Scientist: The target is the DUF3108 domain-containing protein from a bacterium.

Target sequence: MRLAPFVVLSLAGIAQAQQAKFDVLVKGKKAGVATYAVSPYKGSGRLTRLRIVLADGSISESVSKTDATGAAVGSENSVRRGATGSKEVVTYDGRGDATIVRDKGKGVVVPFDRRGSRKDPSETWFRSVKPKPGTWAVFRALDPRKRVWEEVKVSYVGKRGAGNVVRQQRGGLMTVFTLDDAGIPLVIESGDLRMVRR

Starting nanobody, numbered sequentially along the chain shown: QVQLQESGGGLVQAGGSLRLSCVASGRNSPGNDYVWFRQAPGKERKFVAAIPDDDTVYAESVKGRFTISRDNAKNTVHLQMNSLKPEDTAVYYCHSFSFATNGDYWGKGTQVTVSS

The predicted pose of the binder on its target:
């Protein structure tokens, strides 16, 4: 099974690097392992890395960089299976226009739709006090595969045991994050995929 | 630049054991993700086992018989292969990929031949 592309939600309110390891399950069966890492980036921004190794030999890595408002400033996505693989790099200029480079190809510019906002109001939810259950935020993010700007909705559902439940809707995909109080994932669920922290 | 060198291959009877080693050298860190692949004559290169950091992942065909491990002091990754079968005959390749440096490294391979 191949992982659907998704942006790893990073809401950690951290002053220093954090790392967590996960079992990766597909349809309830262990299919691999993952490492999640997040660190401060240029002050109040975040650098987030997710590396997944599956038993079918797939190795993937997602790196995303956001500024202090939660707006994307760059990303790298790599997938490899044996001798074949691909890499996608996205950079953003000061106006929010994205340049997408796949492997060693020419950059493709996707202009930002300025009628929306790239700032993510949910960026602050885990830096101090969580919002009330049912609070939601929306912003615009690029889907570099489709070369379109799409709406991302992030909803704070509330506490479930020791975890904080956050839902992300993006491009027809629903992802449910169960985060600890520092905003580091305990469980990530999307479709048949489930990642559980060890 | 990282260089990978495999060793420990050879001829062994079915039911026997072999221990492969992959030594990493070079000026840059080789990364934390090491993978063993194997390639039988006329077939595609297939995944065997991986050791991302301290975790382990195995192909179903080798679970319970093969063990991947790491010796960080010697920059070496091992593949302990027990209960060998003729279908394990292949060239075994050590592979490392570093997403931090975008480095893609392969060894030259070591031949494993399992006789019945």
């Amino acid at each position: 099974m191949r992982l659907a592309p998704f942006v790893v939600l990073s809401l950690a309110g951290i002053a220093q690097a954090q790392q967590a390891k996960f079992d990766v399950l597909v349809k309830g069966k262990k299919a691999g392992v993952a490492t999640y890492a997040v660190s401060p980036y240029k002050g109040s921004g975040r650098l987030t890395r997710l590396r997944i190794v599956l038993a079918d030999g797939s190795i993937s890595e997602s790196v995303s960089k956001t500024d202090a408002t939660g707006a994307a400033v760059g990303s790298e996505n790599s997938v490899r299976r044996g001798a074949t693989g691909s890499k996608e790099v996205v950079t953003y200029d000061g106006r929010g226009d994205a340049t997408i480079v796949r492997d060693k190809g020419k950059g493709v510019v996707v202009p930002f739709d300025r009628r929306g906002s790239r700032k993510d109001p949910s960026e602050t939810w885990f830096r101090s006090v969580k919002p009330k259950p049912g609070t939601w935020a929306v912003f615009r993010a690029l889907d570099p595969r489709k070369r379109v700007w799409e709406e991302v909705k992030v909803s704070y559902v509330g506490k479930r045991g020791a975890g904080n439940v956050v839902r992300q809707q993006r491009g027809g995909l629903m992802t449910v994050f169960t985060l600890d109080d520092a905003g580091i994932p305990l469980v990530i669920e999307s479709g048949d995929l489930r990642m559980v922290r060890r | 630049q990282v260089q990978l060198q495999e060793s420990g291959g050879g001829l062994v009877q079915a039911g026997g054991s072999l221990r492969l080693s992959c030594v990493a050298s070079g000026r840059n860190s080789p990364g934390n993700d090491y993978v063993w692949f194997r390639q039988a004559p006329g077939k595609e290169r297939k995944f065997v086992a991986a050791i991302p950091d301290d975790d382990t992942v195995y192909a179903e065909s080798v679970k319970g018989r093969f063990t991947i491990s790491r010796d960080n002091a010697k920059n070496t990754v091992h593949l302990q292969m027990n209960s060998l079968k003729p279908e394990d005959t292949a060239v075994y390749y050590c592979h490392s990929f570093s997403f931090a440096t975008n480095g893609d490294y392969w060894g030259k391979g070591t031949q494993v031949t399992v006789s019945s």

Structures and outcomes alike are computed, not measured: a calculation judged whether each change strengthens, weakens or maintains binding. The first edit is F99I, in CDR3. How does that mutant compare with the starting design?

Colleague: It is disfavored by the calculation, by a plain margin, so Phe99 stays. Neither version settles into a reliable predicted placement on the target, so no contacts can explain the result.

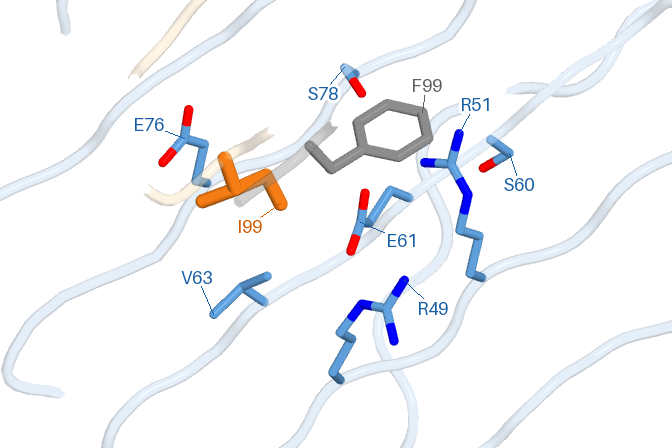
F99I in close-up, with the old side chain gray, the new one orange, and target residues including Arg49, Arg51 and Glu61 blue. In every panel, a dashed line is a polar contact in that particular model; the text goes by what most predictions agree on, which may be fewer bonds.

Scientist: Next is D55L + F97K + N102F, one edit in CDR2 and two in CDR3. What happens?

Colleague: This mutant is predicted to improve binding, and all three edits are carried forward. A dependable pose now appears. Leu55 lies against target Lys21, Val33 and Arg198; Lys97 forms a salt bridge with Glu61 and a hydrogen bond to Ser78; Phe102 contacts Val63 and Glu76. Lys97's positive charge plausibly suits acidic Glu61, but the three edits can't be credited separately.

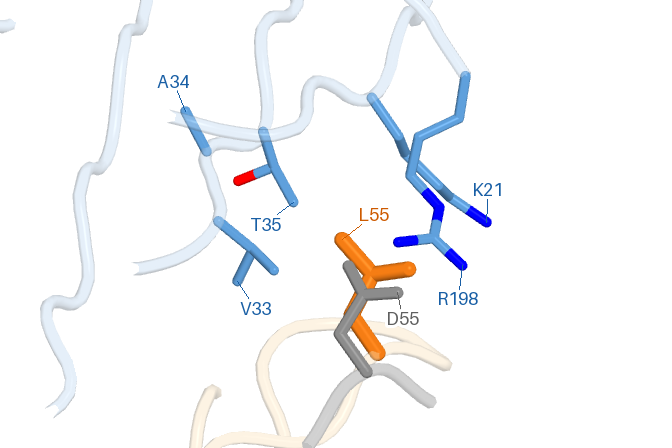
D55L in close-up, with target residues Lys21, Val33 and Arg198 among those drawn.

Scientist: What if only CDR2 position 55 goes back, as L55D?

Colleague: The calculation strongly disfavors it, so the incumbent keeps Leu55. The leucine's contacts with target Lys21, Val33 and Arg198 are gone, and the model no longer finds a reliable pose. Since this is a single edit, the loss belongs to position 55 in this background. Asp55 probably gives up greasy contact that Leu55 supplied.

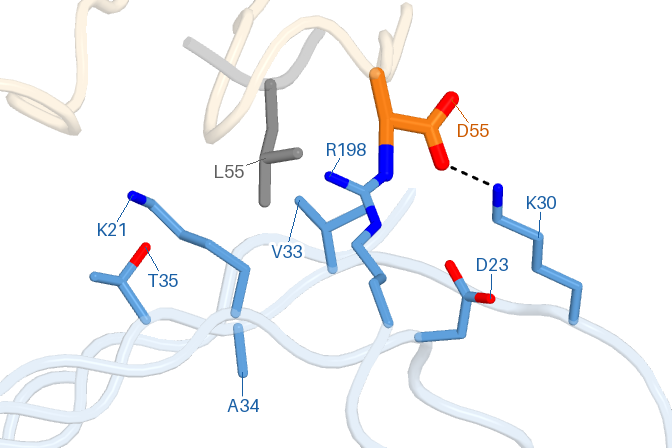
L55D in close-up, with target residues Lys21, Asp23, Lys30, Val33 and Arg198 among those drawn.

Scientist: And F99I again, now on this incumbent?

Colleague: Here it is a better predicted binder, so Ile99 is carried forward. Both Phe99 and Ile99 rest against target Arg49, so the listed contacts don't explain the gain. The same edit was disfavored in the starting design, which suggests that its effect depends on the surrounding sequence.

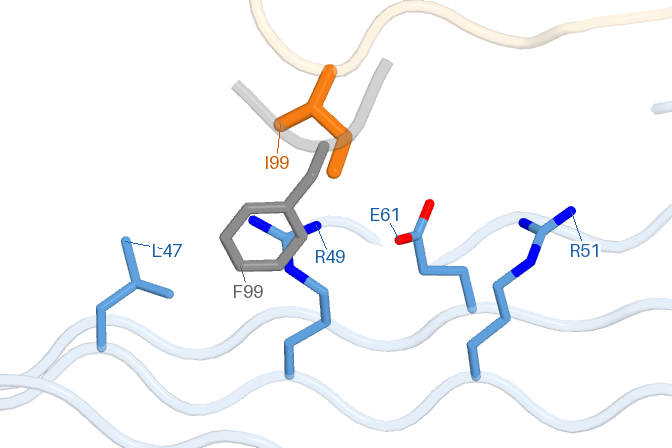
F99I in close-up, with target residues Leu47, Arg49, Arg51 and Glu61 drawn.

Scientist: Then P52A + K97Y + D104E, spanning CDR2 and CDR3?

Colleague: Binding is predicted to be greatly impaired, and the incumbent stands. Before the edits, Pro52 touches target Val53, Lys97 pairs with Glu76 and hydrogen-bonds to Ser78, and Asp104 pairs with Arg80. Afterward, no dependable pose remains. Losing Lys97's positive charge may contribute, though the edits came together.

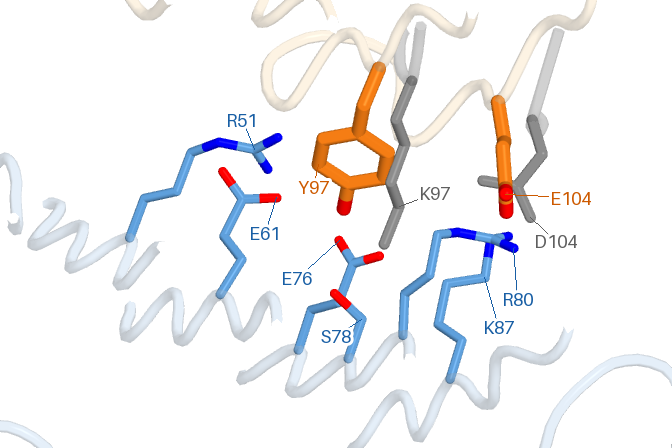
K97Y and D104E, with the mutant laid onto the earlier design's pose near target Glu61, Glu76, Ser78 and Arg80.

Scientist: How about D53Q + Y58W in CDR2 with F102V + D104Y in CDR3?

Colleague: A far poorer predicted binder; none of the four is kept. The incumbent's Asp53 pairs with target Lys21 and its Asp104 with Arg80. Phe102 lies against Glu76 and Lys87, with a backbone hydrogen bond to Lys87, while Tyr58 only grazes Ala55. The mutant has no reliable pose. One likely problem is that Tyr104 has no negative charge to offer Arg80.

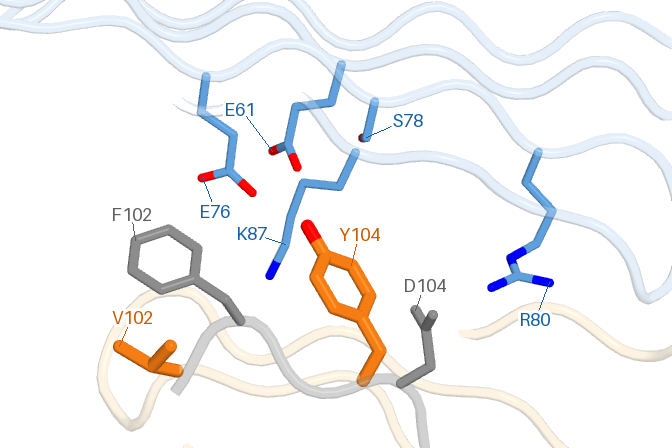
F102V and D104Y, with the mutant laid onto the earlier design's pose near target Glu76, Arg80 and Lys87.

Scientist: What about F102G + D104E, both in CDR3?

Colleague: The calculation favors this pair by a large margin, and both edits are carried forward. Gly102 keeps only a slight contact with target Lys87, giving up the phenylalanine's packing and backbone hydrogen bond. Glu104 preserves the salt bridge with Arg80, presumably because it keeps the negative charge. Lys97 now also sits near like-charged Arg51. How much each edit contributes is unresolved.

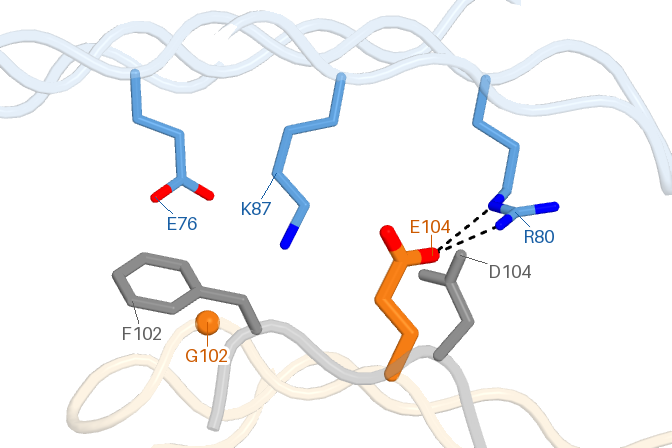
F102G and D104E in close-up, with target residues Glu76, Arg80 and Lys87 drawn.

Scientist: Now K97Y alone, in CDR3?

Colleague: It is predicted to impair binding severely, so Lys97 remains. Tyr97 lies against target Arg51 and Glu61, but the lysine's salt bridge with Glu61 and hydrogen bond to Ser78 disappear. The whole pose shifts: Asp54 trades Lys21 for Arg198, and Val35 loses Ile59. In this background, losing the charge pairing with Glu61 may outweigh the new aromatic contact.

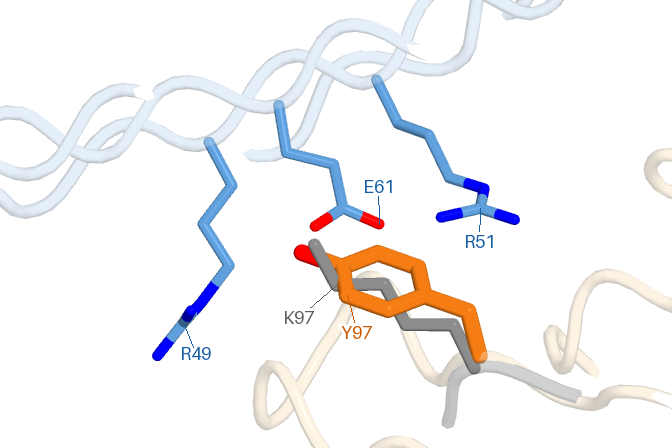
K97Y, with the old binder laid onto the new pose near target Arg49, Arg51 and Glu61.

Scientist: And P52A + L55D in CDR2 with K97Y + A100L in CDR3?

Colleague: Together they make a better predicted binder, and all four are carried forward. In a shifted pose, Ala52 touches target Val33, and Asp55 pairs with Lys30 and Arg198 despite lying near acidic Asp23. Tyr97 packs against Arg51 and Glu61; Leu100 makes only light contacts. Asp33 swaps its Arg51 salt bridge for one with Lys21. Asp55's charge may suit the basic residues here, although both L55D and K97Y were disfavored alone in earlier backgrounds.

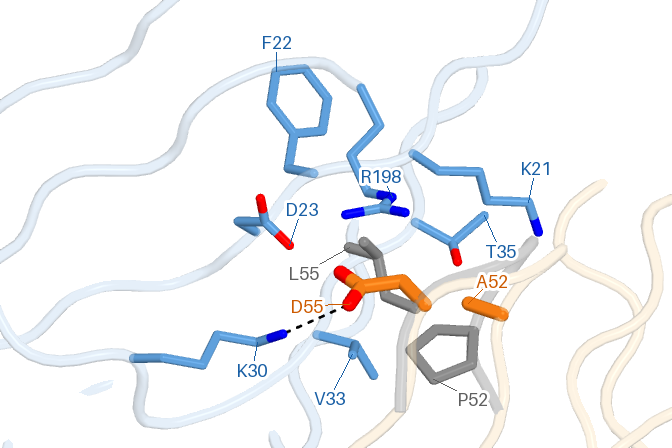
L55D and P52A, with the old binder laid onto the new pose near target Lys21, Asp23, Lys30, Val33 and Arg198.

Scientist: Next, S29F in CDR1, D53G + D55A in CDR2 and S98N in CDR3?

Colleague: The calculation favors this mutant, and the incumbent takes on all four edits. Gly53 loses most of Asp53's contact with target Lys21. Ala55 gives up the salt bridges with Lys30 and Arg198 but still touches Val33 and Arg198. Removing Asp55's charge may ease repulsion from Asp23. Phe29 and Asn98 show no lasting target contact, so their contribution is unclear.

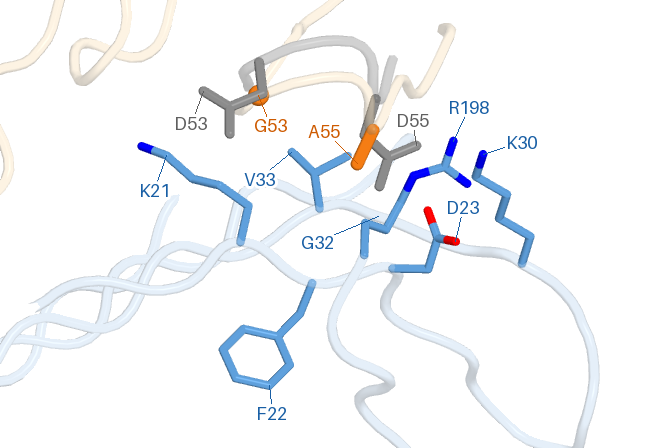
D55A and D53G in close-up, with target residues Lys21, Asp23, Lys30, Val33 and Arg198 among those drawn.

Scientist: What do A50G + A52G + D54G in CDR2 and Y97F in CDR3 do?

Colleague: They make a much poorer predicted binder, so the incumbent is unchanged. Ala50 loses target Val53, Ala52 loses Val33, and Asp54 loses its salt bridge with Arg198. Phe97 still packs on Arg51 but no longer on Glu61. The glycines probably cost contact simply by lacking side chains, but the four effects can't be separated.

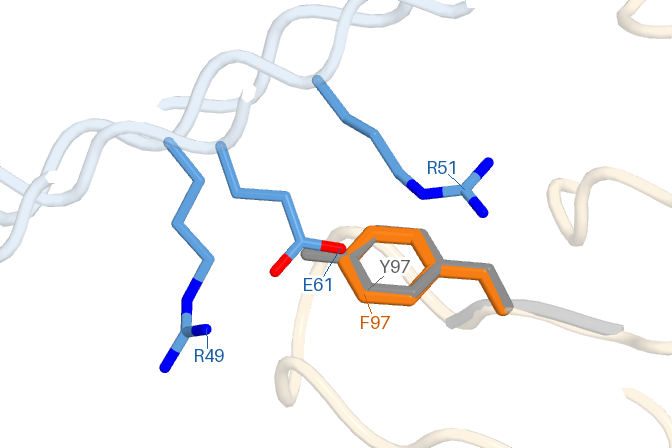
Y97F in close-up, with target residues Arg49, Arg51 and Glu61 drawn.

Scientist: V35L in CDR1 with Y58F in CDR2?

Colleague: Predicted binding is essentially unchanged, and the incumbent stays. Leu35 gains packing on target Val53 while Ala50 loses it, perhaps one greasy contact replacing another. Residue 58 grazes Ala55 either way, and Tyr97 gains a hydrogen bond to Glu61.

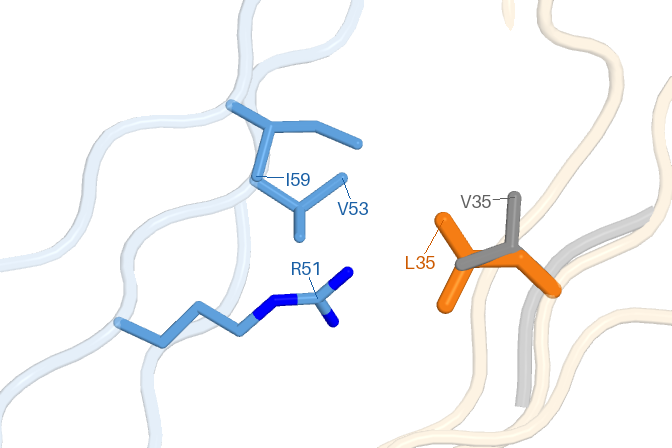
V35L in close-up, with target residues Arg51, Val53 and Ile59 drawn.

Scientist: And A52P in CDR2 with I99L + G103E in CDR3?

Colleague: Strongly disfavored by the calculation; nothing is carried forward. Pro52 keeps target Val33, but Leu99 loses Gln19 and Ala37 while contacting Thr35 and Arg51. Elsewhere, Gly31's backbone hydrogen bond to Lys21 and Ala50's contact with Val53 vanish. Glu103 adds a charge without a steady partner, which may hurt, but the edits aren't separated.

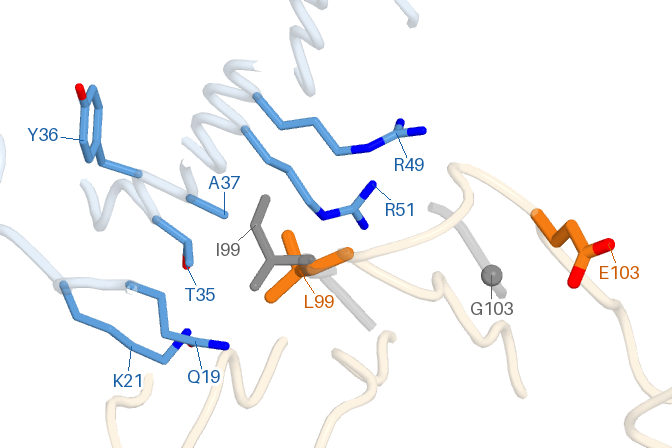
I99L and G103E in close-up, with target residues Gln19, Thr35, Ala37, Arg49 and Arg51 among those drawn.

Scientist: Y58F again, this time with I99V in CDR3?

Colleague: The calculation sees no meaningful difference, so Tyr58 and Ile99 stay. Val99 still packs on target Gln19, Thr35 and Ala37, though not Arg49. Leu100 gains Ala17. Valine is smaller than isoleucine but similarly greasy, which may be why the change is tolerated.

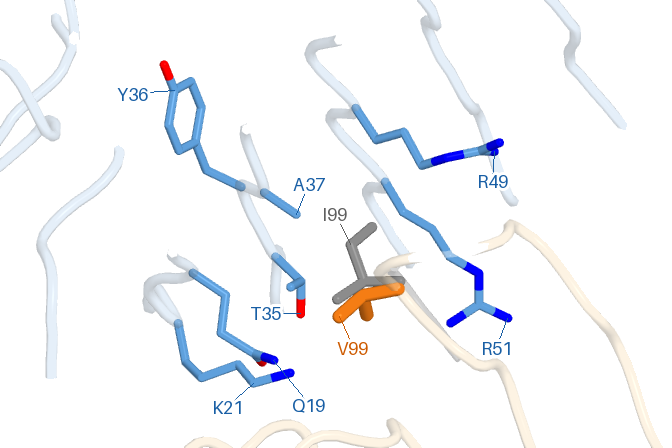
I99V in close-up, with target residues Gln19, Thr35, Ala37 and Arg49 among those drawn.

Scientist: What about G31D + V35Y in CDR1 and D54Y in CDR2?

Colleague: This mutant is predicted to impair binding, and the incumbent holds. Asp31 keeps the backbone hydrogen bond to target Lys21 and adds packing on Gln19; Tyr35 gains a hydrogen bond to Arg51 and packing on Val53. Tyr54, however, loses Asp54's salt bridge with Arg198. Without a negative charge it can't replace that pairing, a possible reason for the decline.

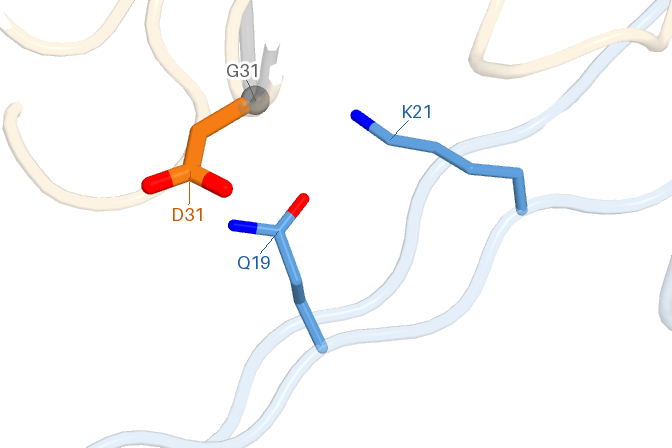
G31D in close-up, with target residues Gln19 and Lys21 drawn.

Scientist: V35P in CDR1 with T56V + A59T in CDR2?

Colleague: A poorer predicted binder, so these edits are dropped too. The three edited positions keep essentially the same contacts, including residue 56's backbone hydrogen bond to target Lys30. Ala50 loses Val53 and Ala55 loses Arg198, but that doesn't clearly explain the decline.

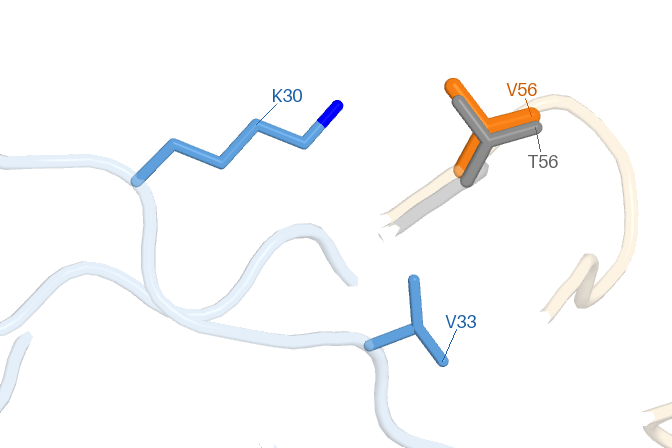
T56V in close-up, with target residues Lys30 and Val33 drawn.

Scientist: And A52L + A55D in CDR2 with Y97F in CDR3?

Colleague: Predicted binding falls sharply, and the incumbent remains. Leu52 packs on target Lys21 and Val33, Asp55 pairs with Arg198 but loses Val33, and Phe97 still contacts Arg51 and Glu61. The pose shifts, costing Gly31's hydrogen bond to Lys21 and Asp33's to Thr35. Leu52's extra bulk may contribute, but the edits are not isolated.

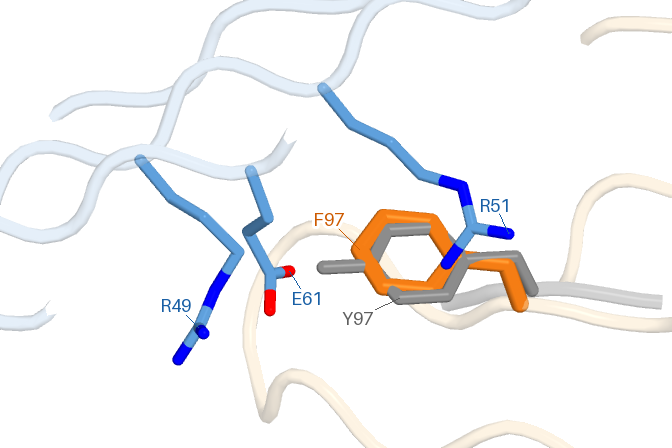
Y97F in close-up, with target residues Arg49, Arg51 and Glu61 drawn.

Scientist: Finally, P30S in CDR1, A52P + A55D in CDR2 and G103E in CDR3?

Colleague: The calculation disfavors this combination by a large margin, so it is not adopted. Asp55 pairs with target Arg198 and still touches Val33, but lies near like-charged Asp23, a plausible source of repulsion. Gly31's hydrogen bond to Lys21 and Ala50's contact with Val53 are also lost. Ser30 and Glu103 make no steady target contact.

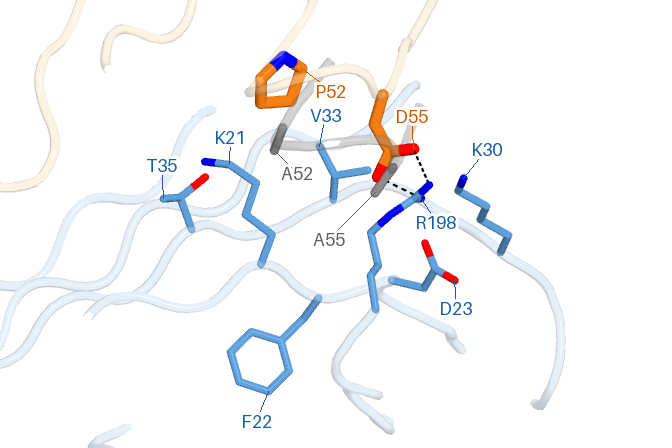
A55D and A52P in close-up, with target residues Lys21, Asp23, Lys30, Val33 and Arg198 among those drawn.

Scientist: Which design is best overall?

Colleague: The mutant that added S29F + D53G + D55A + S98N, predicted to bind far better than the starting design.

Final sequence: QVQLQESGGGLVQAGGSLRLSCVASGRNFPGNDYVWFRQAPGKERKFVAAIAGDATVYAESVKGRFTISRDNAKNTVHLQMNSLKPEDTAVYYCHSYNILTGGEYWGKGTQVTVSS

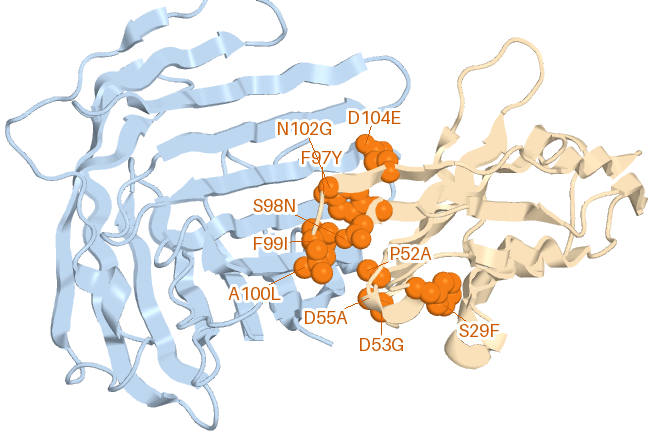
The whole final complex, with the target pale blue, the binder pale orange, and side chains that differ from the start shown as orange spheres.

Scientist: So what does this target want from a binder?

Colleague: The predictions favor acidic side chains facing its basic residues. In the final model, Asp33 pairs with target Lys21 and Arg51, Asp54 with Arg198, and Glu104 with Arg80. Both mutants that removed Asp54's charge were disfavored, though other edits came along. At 104, Asp and Glu can each pair with Arg80; the mutant with Tyr there fared badly, again in company.

Small, greasy residues suit the strand surface: Ala50 against Val53, Ala52 against Val33, and Ile99 across Gln19, Thr35, Ala37 and Arg49. Val99 appears tolerated. Gly, Leu or Pro at 52 appeared only in poorer combinations, so caution is fair but blame is unproven.

Positions 55 and 97 depend on context. Ala55 works in the final background, where both mutants restoring Asp55 did much worse alongside other edits. Tyr97 belongs to the final design, yet replacing Lys97 with it alone was harmful earlier. Avoid judging either position in isolation, and be wary of an unpartnered charge at 103.